How does a binder hold a surface that mixes oily side chains with charges of both signs? It has to cover the nonpolar patches without stranding a charge away from water or a partner. That is the problem posed by this site on a Knr4/Smi1-like domain-containing protein from Clostridium kluyveri.

Target sequence: MNVERELGVKLPDSYKEFLKNYNGARIFDYDGLDGFIILGTKDIPKVNKFAKATFEDDWLESIIIFAKYIGESNYLGFDGSKDESEYAVIDCFFEELPEDWSQIAINFDDFLEKVVEQQGKKFWLS

Starting nanobody: QVQLVESGGGSVQAGGSLRLSCVASGDIDRIAFMGWFRQAPGKEREGVAALDNLGTEIYYADSVKGRFTVSLDNAKNTVYLQMNSLKPEDTALYYCAATKLLISGPLDPGRYGYWGQGTQVTVSA

The predicted pose of the binder on its target:
Amino acid sequence: MNVERELGVKLPDSYKEFLKNYNGARIFDYDGLDGFIILGTKDIPKVNKFAKATFEDDWLESIIIFAKYIGESNYLGFDGSKDESEYAVIDCFFEELPEDWSQIAINFDDFLEKVVEQQGKKFWLS
Amino acid sequence: QVQLVESGGGSVQAGGSLRLSCVASGDIDRIAFMGWFRQAPGKEREGVAALDNLGTEIYYADSVKGRFTVSLDNAKNTVYLQMNSLKPEDTALYYCAATKLLISGPLDPGRYGYWGQGTQVTVSA
């Protein structure tokens, strides 16, 4: 997968499977109030470059931003620090440092299930 | 530092079209949003259109929805404003702007720290 080579990391298997069927998606869109954007392969390198430039030496190379919560322009990422086939999903709250970002789902499938169950609303506490 | 250079302004009759371009240079990897703003003589600067750095979140002022389209060419670090069905009330100095802040109101000029010099658009009846 070309995006994995650009990033120098492996993506979780479930997200790669998603990308084969939906090269990005908007999931619930309430005119900017709630909803999520799952990023496609074209956008992943740019957003991770933006995050790395923003945090500089505080950036953790194991983090892969893959989504946005629209309501607060908040990013979501994978915690790739464990060399496994699936990664926890973390709240990439830019007002905190990457080392303090909290897990909000145990993997990509769990994240999607929570998004659907809450109909695109923010389901975690910052 | 971020430098922004607008081009494409001019004079056109009502119903016409113009395409504005804004080339960004400098510390562009930190840009979170870019947008177009305008100021008519004697009026406050107002937001016209804006988009995030991925082109995935796009915002328009109600007065231009359906007539104007903002877009991003990442390879050229260029934001465009396609202006169709122009009206005399669209006459203004148009500015390109950028911010490094993640913001919820991307059409608020007070949220932007980097500005171009502006390009004049004049629409005659």
């Amino acid at each position: 997968m070309n995006v994995e080579r650009e990033l120098g990391v492996k993506l979780p298997d479930s997200y790669k499977e998603f990308l084969k069927n939906y090269n990005g998606a908007r999931i619930f869109d309430y005119d900017g109030l709630d909803g999520f954007i799952i990023l496609g392969t074209k956008d992943i390198p740019k957003v991770n470059k933006f995050a790395k430039a923003t945090f500089e030496d505080d950036w953790l190379e194991s983090i892969i931003i893959f989504a946005k919560y629209i309501g607060e322009s908040n990013y979501l990422g994978f915690d790739g620090s464990k060399d496994e086939s699936e990664y926890a999903v973390i709240d990439c709250f830019f007002e905190e440092l990457p080392e303090d970002w909290s897990q909000i789902a145990i993997n990509f499938d769990d994240f999607l299930e929570k998004v659907v169950e809450q109909q695109g609303k923010k389901f975690w506490l910052s | 530092q971020v430098q922004l250079v607008e081009s494409g302004g001019g004079s056109v009759q009502a119903g016409g079209s113009l395409r504005l371009s804004c080339v960004a240079s400098g510390d562009i990897d930190r840009i979170a949003f870019m947008g177009w703003f305008r100021q008519a003589p004697g009026k406050e600067r107002e937001g016209v259109a804006a988009l995030d750095n991925l082109g995935t979140e796009i915002y328009y002022a109600d007065s231009v929805k359906g007539r104007f389209t903002v877009s991003l060419d990442n390879a050229k670090n260029t934001v465009y404003l396609q202006m169709n069905s122009l009206k005399p009330e669209d006459t203004a100095l148009y500015y390109c702007a950028a911010t490094k802040l993640l913001i919820s109101g991307p059409l608020d000029p007070g949220r932007y720290g980097y500005w171009g010099q502006g390009t004049q658009v004049t629409v005659s009846a």

Residues are numbered sequentially along each chain, not by an antibody scheme. The structures and binding effects, however plausible, are computed rather than measured. Every swap is in the binder, and each variant is built on and compared with the reference, the best design so far.

Do Ala32 to Phe and Asp52 to Glu make this nanobody a better binder?

Prediction: No, a far worse one, with no reliable bound structure. In the reference, Ala32 in CDR1 rests against target Phe50, and Asp52 in CDR2 forms a salt bridge with target Lys68. Both swaps add bulk, and either could spoil the fit.

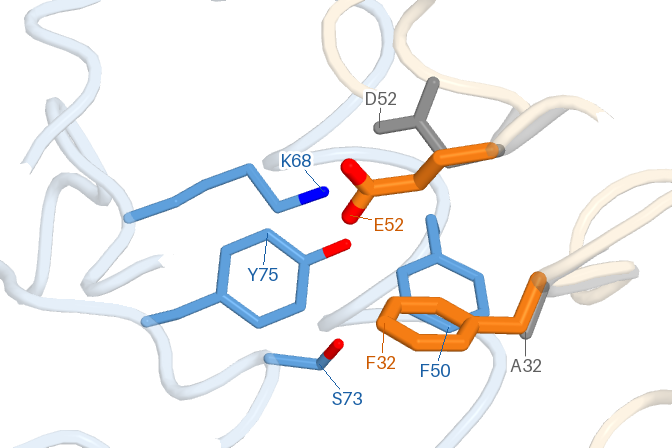
Ala32 to Phe and Asp52 to Glu on the reference pose, with old side chains gray, new ones orange, and target Phe50, Lys68, Ser73 and Tyr75 blue. Throughout, dashed lines are the polar contacts of just the one model drawn; only those that persist from model to model count as bonds in the text.

Were the binder to carry Arg30 to Met, how would it fare?

Prediction: Likely far worse than the reference. Arg30 in CDR1 lies against target Ala53, hydrogen-bonds to its backbone and pairs with target Glu56. Methionine can make neither polar link and meets target Thr54 instead, while binder Leu102 loses target Phe50. The missing polar links probably explain the drop.

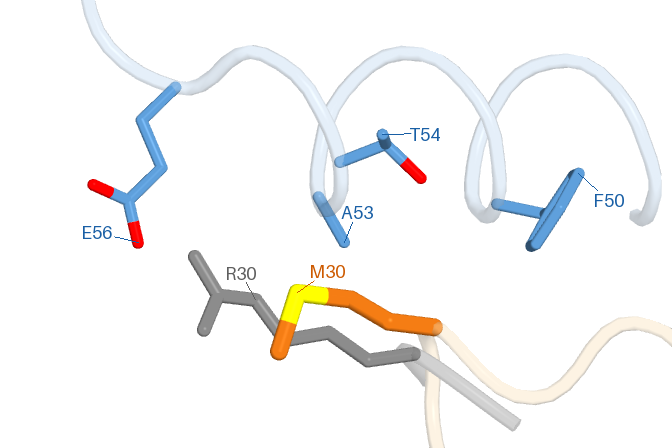
Arg30 to Met near target Ala53, Thr54 and Glu56.

Do Leu54 to Ile and Leu102 to Pro reduce the binder's affinity?

Prediction: No, affinity seems to increase, and this becomes the reference. Ile54 in CDR2 gives up target Leu39 but keeps Asp43, Lys46 and Val47. Pro102 in CDR3 trades target Phe50 for Ser73 while keeping Tyr75 and Phe94, and binder Thr56 gains target Ile37. Proline may steady the loop, though neither swap can be credited alone.

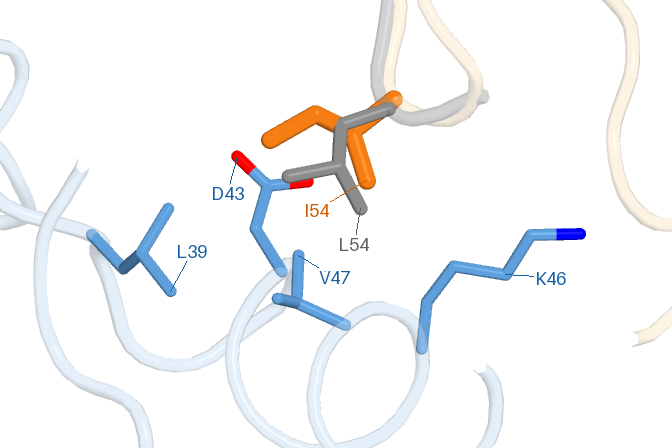
Leu54 to Ile among target Leu39, Asp43, Lys46 and Val47.

Does Ile31 to Gly improve the binder?

Prediction: No, it is much worse, and its placement becomes uncertain. Ile31 in CDR1 only grazes target Phe50, so lost contact explains little. Glycine may loosen the loop that presents its neighbours to the target.

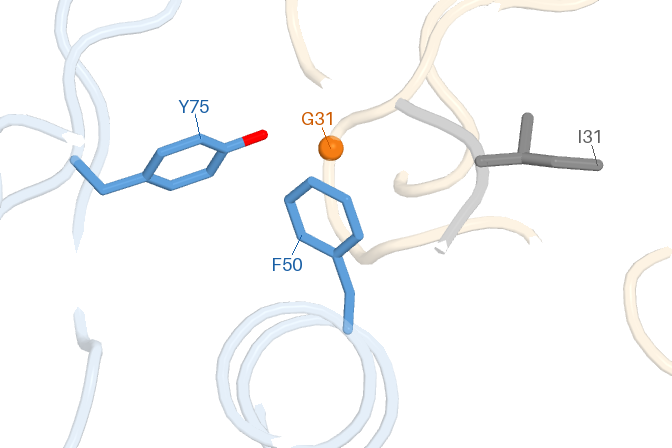
Ile31 to Gly on the reference pose, near target Phe50 and Tyr75.

How would the binder fare with Ile54 to Asn?

Prediction: Likely far worse than the reference, with no dependable binding geometry. Isoleucine nestles against target Val47, Asp43 and Lys46. Although two of these are charged, their carbon stems probably suit a nonpolar neighbour better than an amide that must shed water.

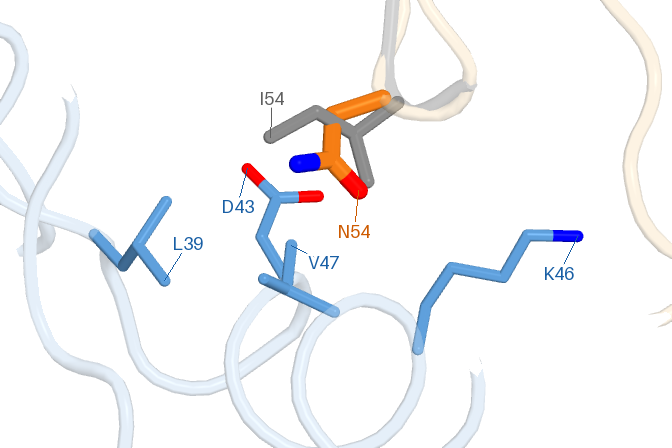
Ile54 to Asn on the reference pose, beside target Asp43, Lys46 and Val47.

Do Asp29 to Ser, Tyr59 to Gln and Pro102 to Ala lower affinity?

Prediction: Yes, it seems to fall sharply, and no clear complex emerges. Serine cannot keep the salt bridge from Asp29 in CDR1 to target Lys49, and alanine offers less surface than proline to target Tyr75 and Phe94. Tyr59 in CDR2 only skims target Gly32 and Ile70. The three effects cannot be separated.

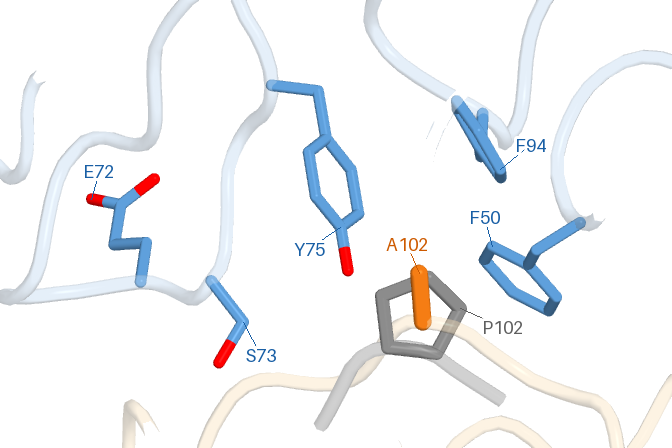
Pro102 to Ala near target Ser73, Tyr75 and Phe94.

Does Thr56 to Ser make a better binder?

Prediction: Yes, it does, and the swap is kept. This CDR2 residue loses a methyl group yet retains its backbone hydrogen bond to target Arg26 and its contact with Ile37. Binder Asn53 now leans on target Lys46, so the smaller side chain may let the loop settle.

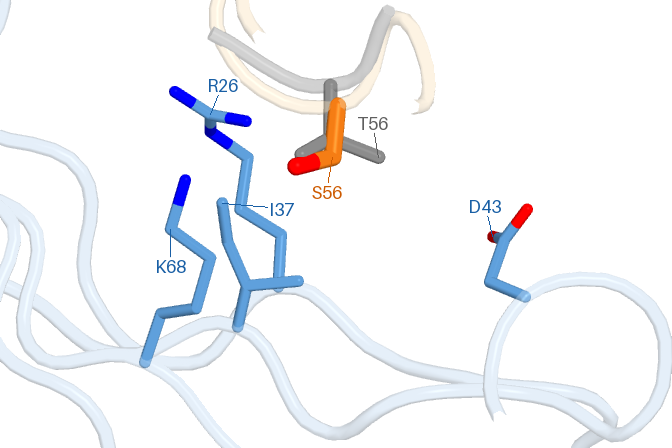
Thr56 to Ser beside target Arg26 and Ile37.

Were the binder to carry Asp29 to Ala, Ala32 to Leu and Ile54 to His, how would it do?

Prediction: Likely far worse than the reference, without a trustworthy pose. The swaps remove the charge facing target Lys49, add bulk against target Phe50 and put a polar ring by target Val47. Any of these could be responsible.

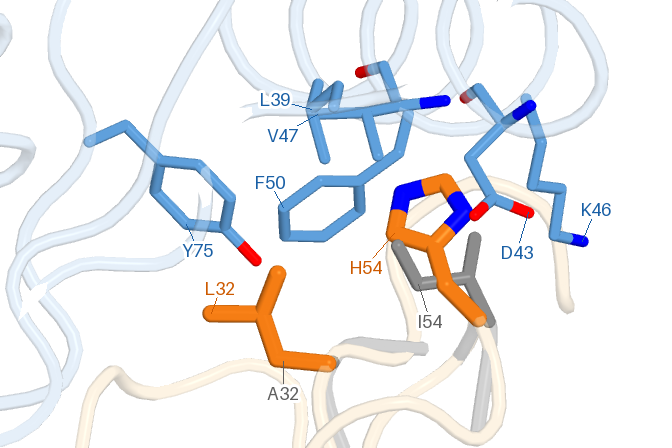
Ile54 to His and Ala32 to Leu on the reference pose, near target Lys46, Val47 and Phe50.

Do Asn53 to Asp and Ile103 to Asp weaken binding?

Prediction: Yes, affinity seems to drop steeply. Position 53 in CDR2 exchanges packing against target Lys46 for a backbone hydrogen bond to it, and binder Ser104 gains a backbone bond with target Gly71. But position 103 in CDR3, which brushes target Glu72 and Ser73 in the reference, now holds a negative charge near target Glu95. Repulsion may outweigh the new bonds.

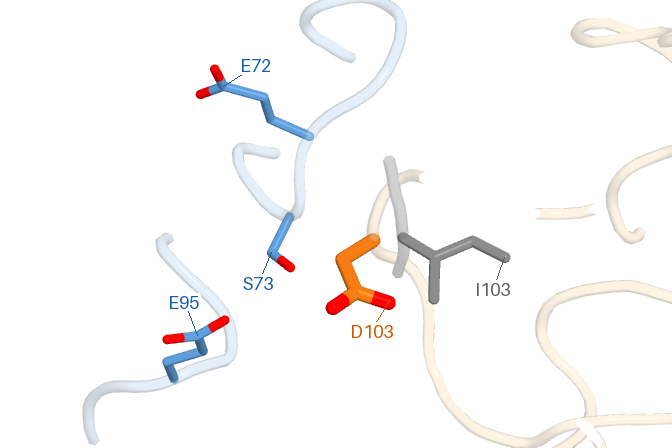
Ile103 to Asp near target Glu72, Ser73 and Glu95.

Do Asp29 to Met, Ser56 to Val and Pro102 to Ile improve the binder?

Prediction: No, it is far worse. Met29 forfeits the salt bridge to target Lys49, and Ile102 meets target Glu72 in place of Ser73, Tyr75 and Phe94. Val56 keeps serine's contacts, although binder Asn53 eases off target Lys46. The losses at 29 and 102 look the likelier causes.

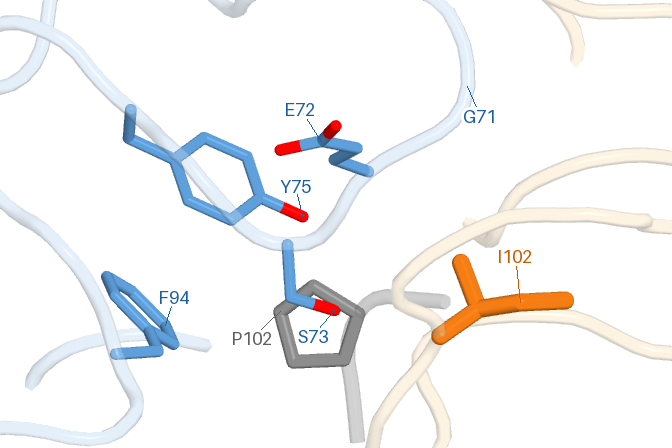
Pro102 to Ile near target Glu72, Ser73, Tyr75 and Phe94.

How would the binder fare with Arg111 to Leu?

Prediction: Likely much worse than the reference. Neither side chain at this CDR3 position makes lasting contact with the target. Binder Pro102 loses target Ser73, hinting at a loop shift, but the contacts do not explain so large an effect.

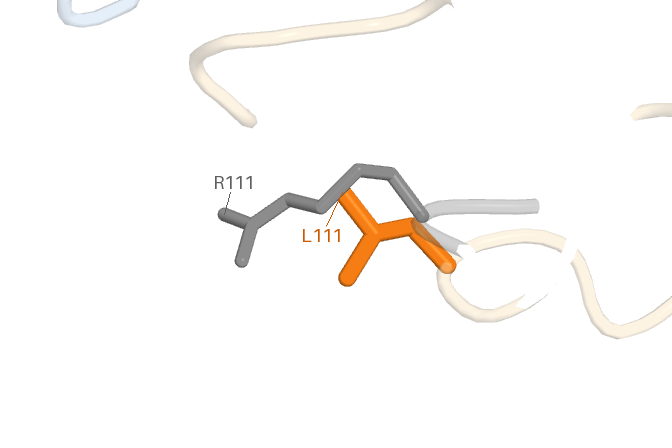
Arg111 to Leu, with no target residue close enough to draw.

Do Asp29 to Asn and Ile54 to Val reduce affinity?

Prediction: Yes, it seems to decrease greatly, leaving the binding mode unresolved. Asparagine keeps aspartate's shape but lacks the charge that pairs with target Lys49. Valine offers one carbon fewer to the patch around target Val47. Either small loss may matter.

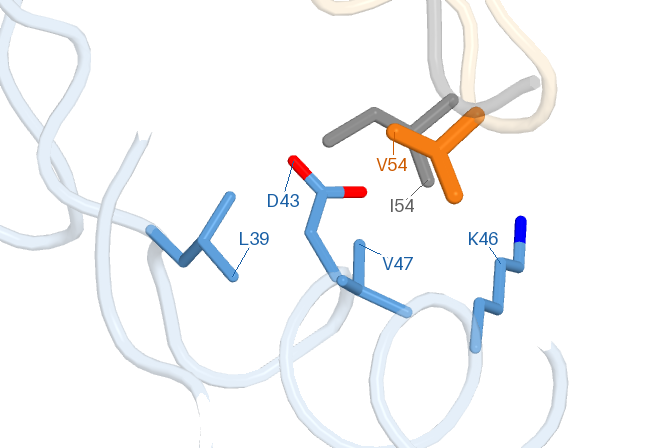
Ile54 to Val among target Leu39, Asp43, Lys46 and Val47.

Does Ala32 to Tyr make a better binder?

Prediction: No, a far worse one. Tyrosine keeps target Phe50 and also reaches Ser73 and Tyr75, but binder Pro102 loses target Tyr75 and binder Asn53 loses target Lys46. The ring appears to win its contacts by displacing others.

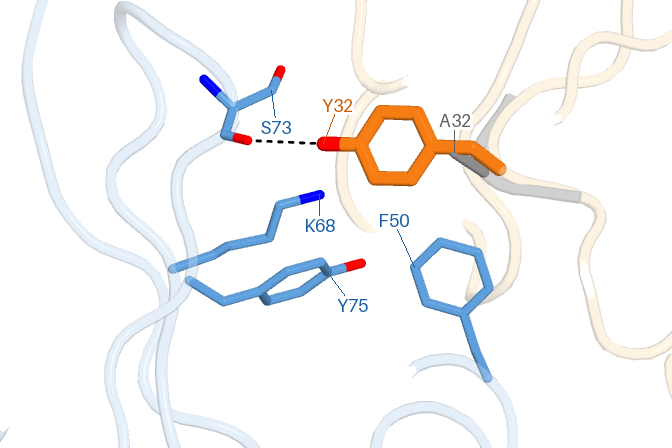
Ala32 to Tyr near target Phe50, Ser73 and Tyr75.

Were the binder to carry Asp52 to Glu alone, how would it fare?

Prediction: Likely far worse than the reference, with no convincing complex. The charge is unchanged, so the extra methylene probably misplaces the carboxylate that pairs with target Lys68, or crowds its surroundings.

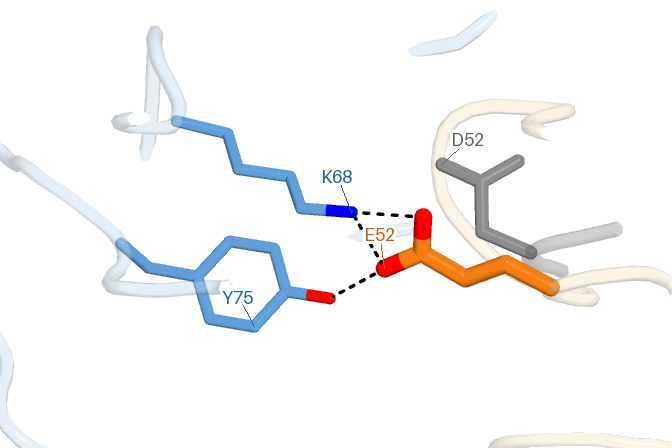
Asp52 to Glu beside target Lys68 and Tyr75.

Does Ile54 to Lys lower affinity?

Prediction: Yes, it seems to plunge, and the binder finds no settled position. Lysine might in principle pair with target Asp43, but it would also bring a positive charge beside target Lys46 and nonpolar Val47, where isoleucine's hydrocarbon probably fits better.

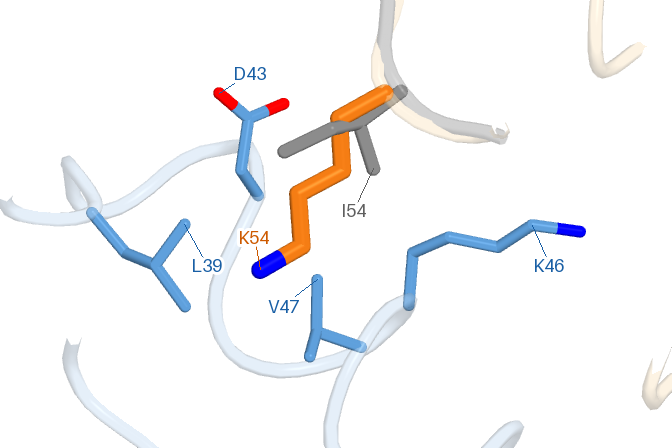
Ile54 to Lys on the reference pose, near target Asp43, Lys46 and Val47.

Do Phe33 to Trp, Leu101 to Lys and Arg111 to Leu improve the binder?

Prediction: Yes, they do, and all three are kept. Position 33 in CDR1 still only grazes target Ser73, and 101 and 111 in CDR3 make no lasting contact before or after. Binder Glu57 gains target Ile70, suggesting an indirect effect on loop shape. Since Arg111 to Leu fares badly alone, its effect appears to depend on its companions.

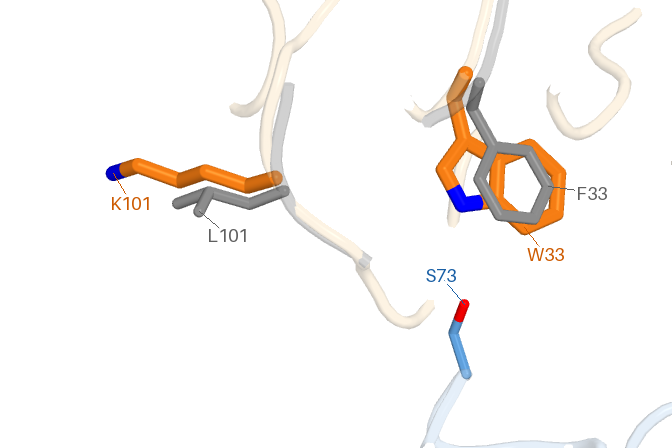
Phe33 to Trp and Leu101 to Lys, with target Ser73.

How would the binder fare with Asn53 to Phe, Tyr59 to Leu and Ile103 to Met?

Prediction: Likely far worse than the reference. Phe53 presses on target Val47 and Phe50, which asparagine only brushes. Leu59 loses tyrosine's light touch on target Gly32 and Ile70, and Met103 still skims target Ser73. Meanwhile binder Glu57 loses target Ile37, and binder Pro102 loses target Ser73 and Tyr75. The new ring may prop the surfaces apart, though it is not tested alone.

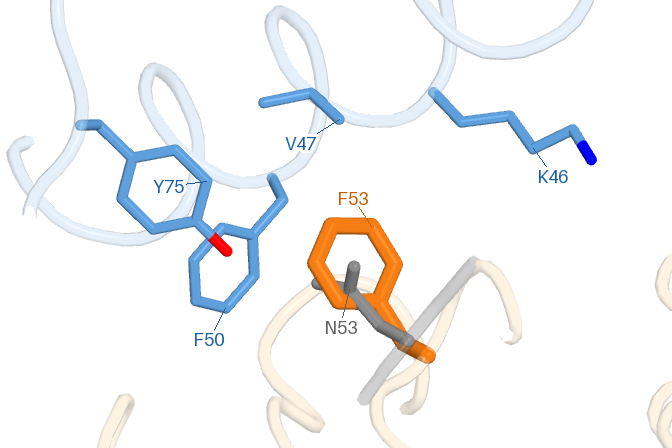
Asn53 to Phe near target Lys46, Val47 and Phe50.

Does Asp52 to Glu reduce affinity in the current reference?

Prediction: Yes, it again seems to fall sharply, with no reliable pose. The swaps at 33, 101 and 111 apparently make no room for a longer partner to target Lys68.

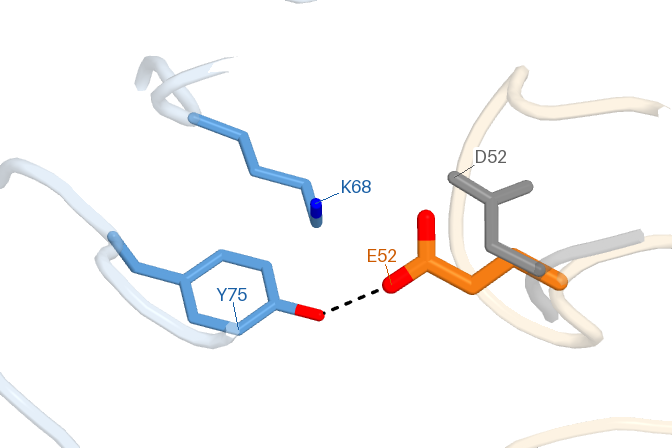
Asp52 to Glu near target Lys68 and Tyr75.

The best design overall carries Phe33 to Trp, Leu54 to Ile, Thr56 to Ser, Leu101 to Lys, Leu102 to Pro and Arg111 to Leu. It is predicted to bind far better than the start, through a confidently modelled interface.

Final sequence: QVQLVESGGGSVQAGGSLRLSCVASGDIDRIAWMGWFRQAPGKEREGVAALDNIGSEIYYADSVKGRFTVSLDNAKNTVYLQMNSLKPEDTALYYCAATKKPISGPLDPGLYGYWGQGTQVTVSA

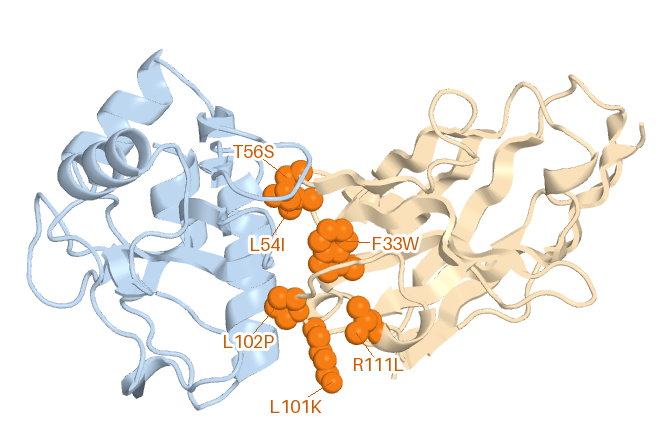
The final complex, with the target pale blue, the binder pale orange and the changed side chains as orange spheres.

What, then, does this target want from a binder?

The predictions favor well-placed complementary charges: binder Asp29 for target Lys49, Arg30 for target Glu56, and Asp52 and Glu57 for target Lys68, with the shorter acid at 52. They also favor compact packing, with Ala32 on target Phe50, nonpolar Ile54 by target Val47, Ser56 by target Ile37 and Arg26, and Pro102 against target Ser73, Tyr75 and Phe94.

They disfavor bulk at binder position 32, polar or charged side chains at 54 and glycine at 31. Less certainly, since those swaps come in groups, they disfavor a neutral residue at 29, a ring at 53 and an acid at 103. Residues that scarcely meet the target can also matter, and are best judged in combination.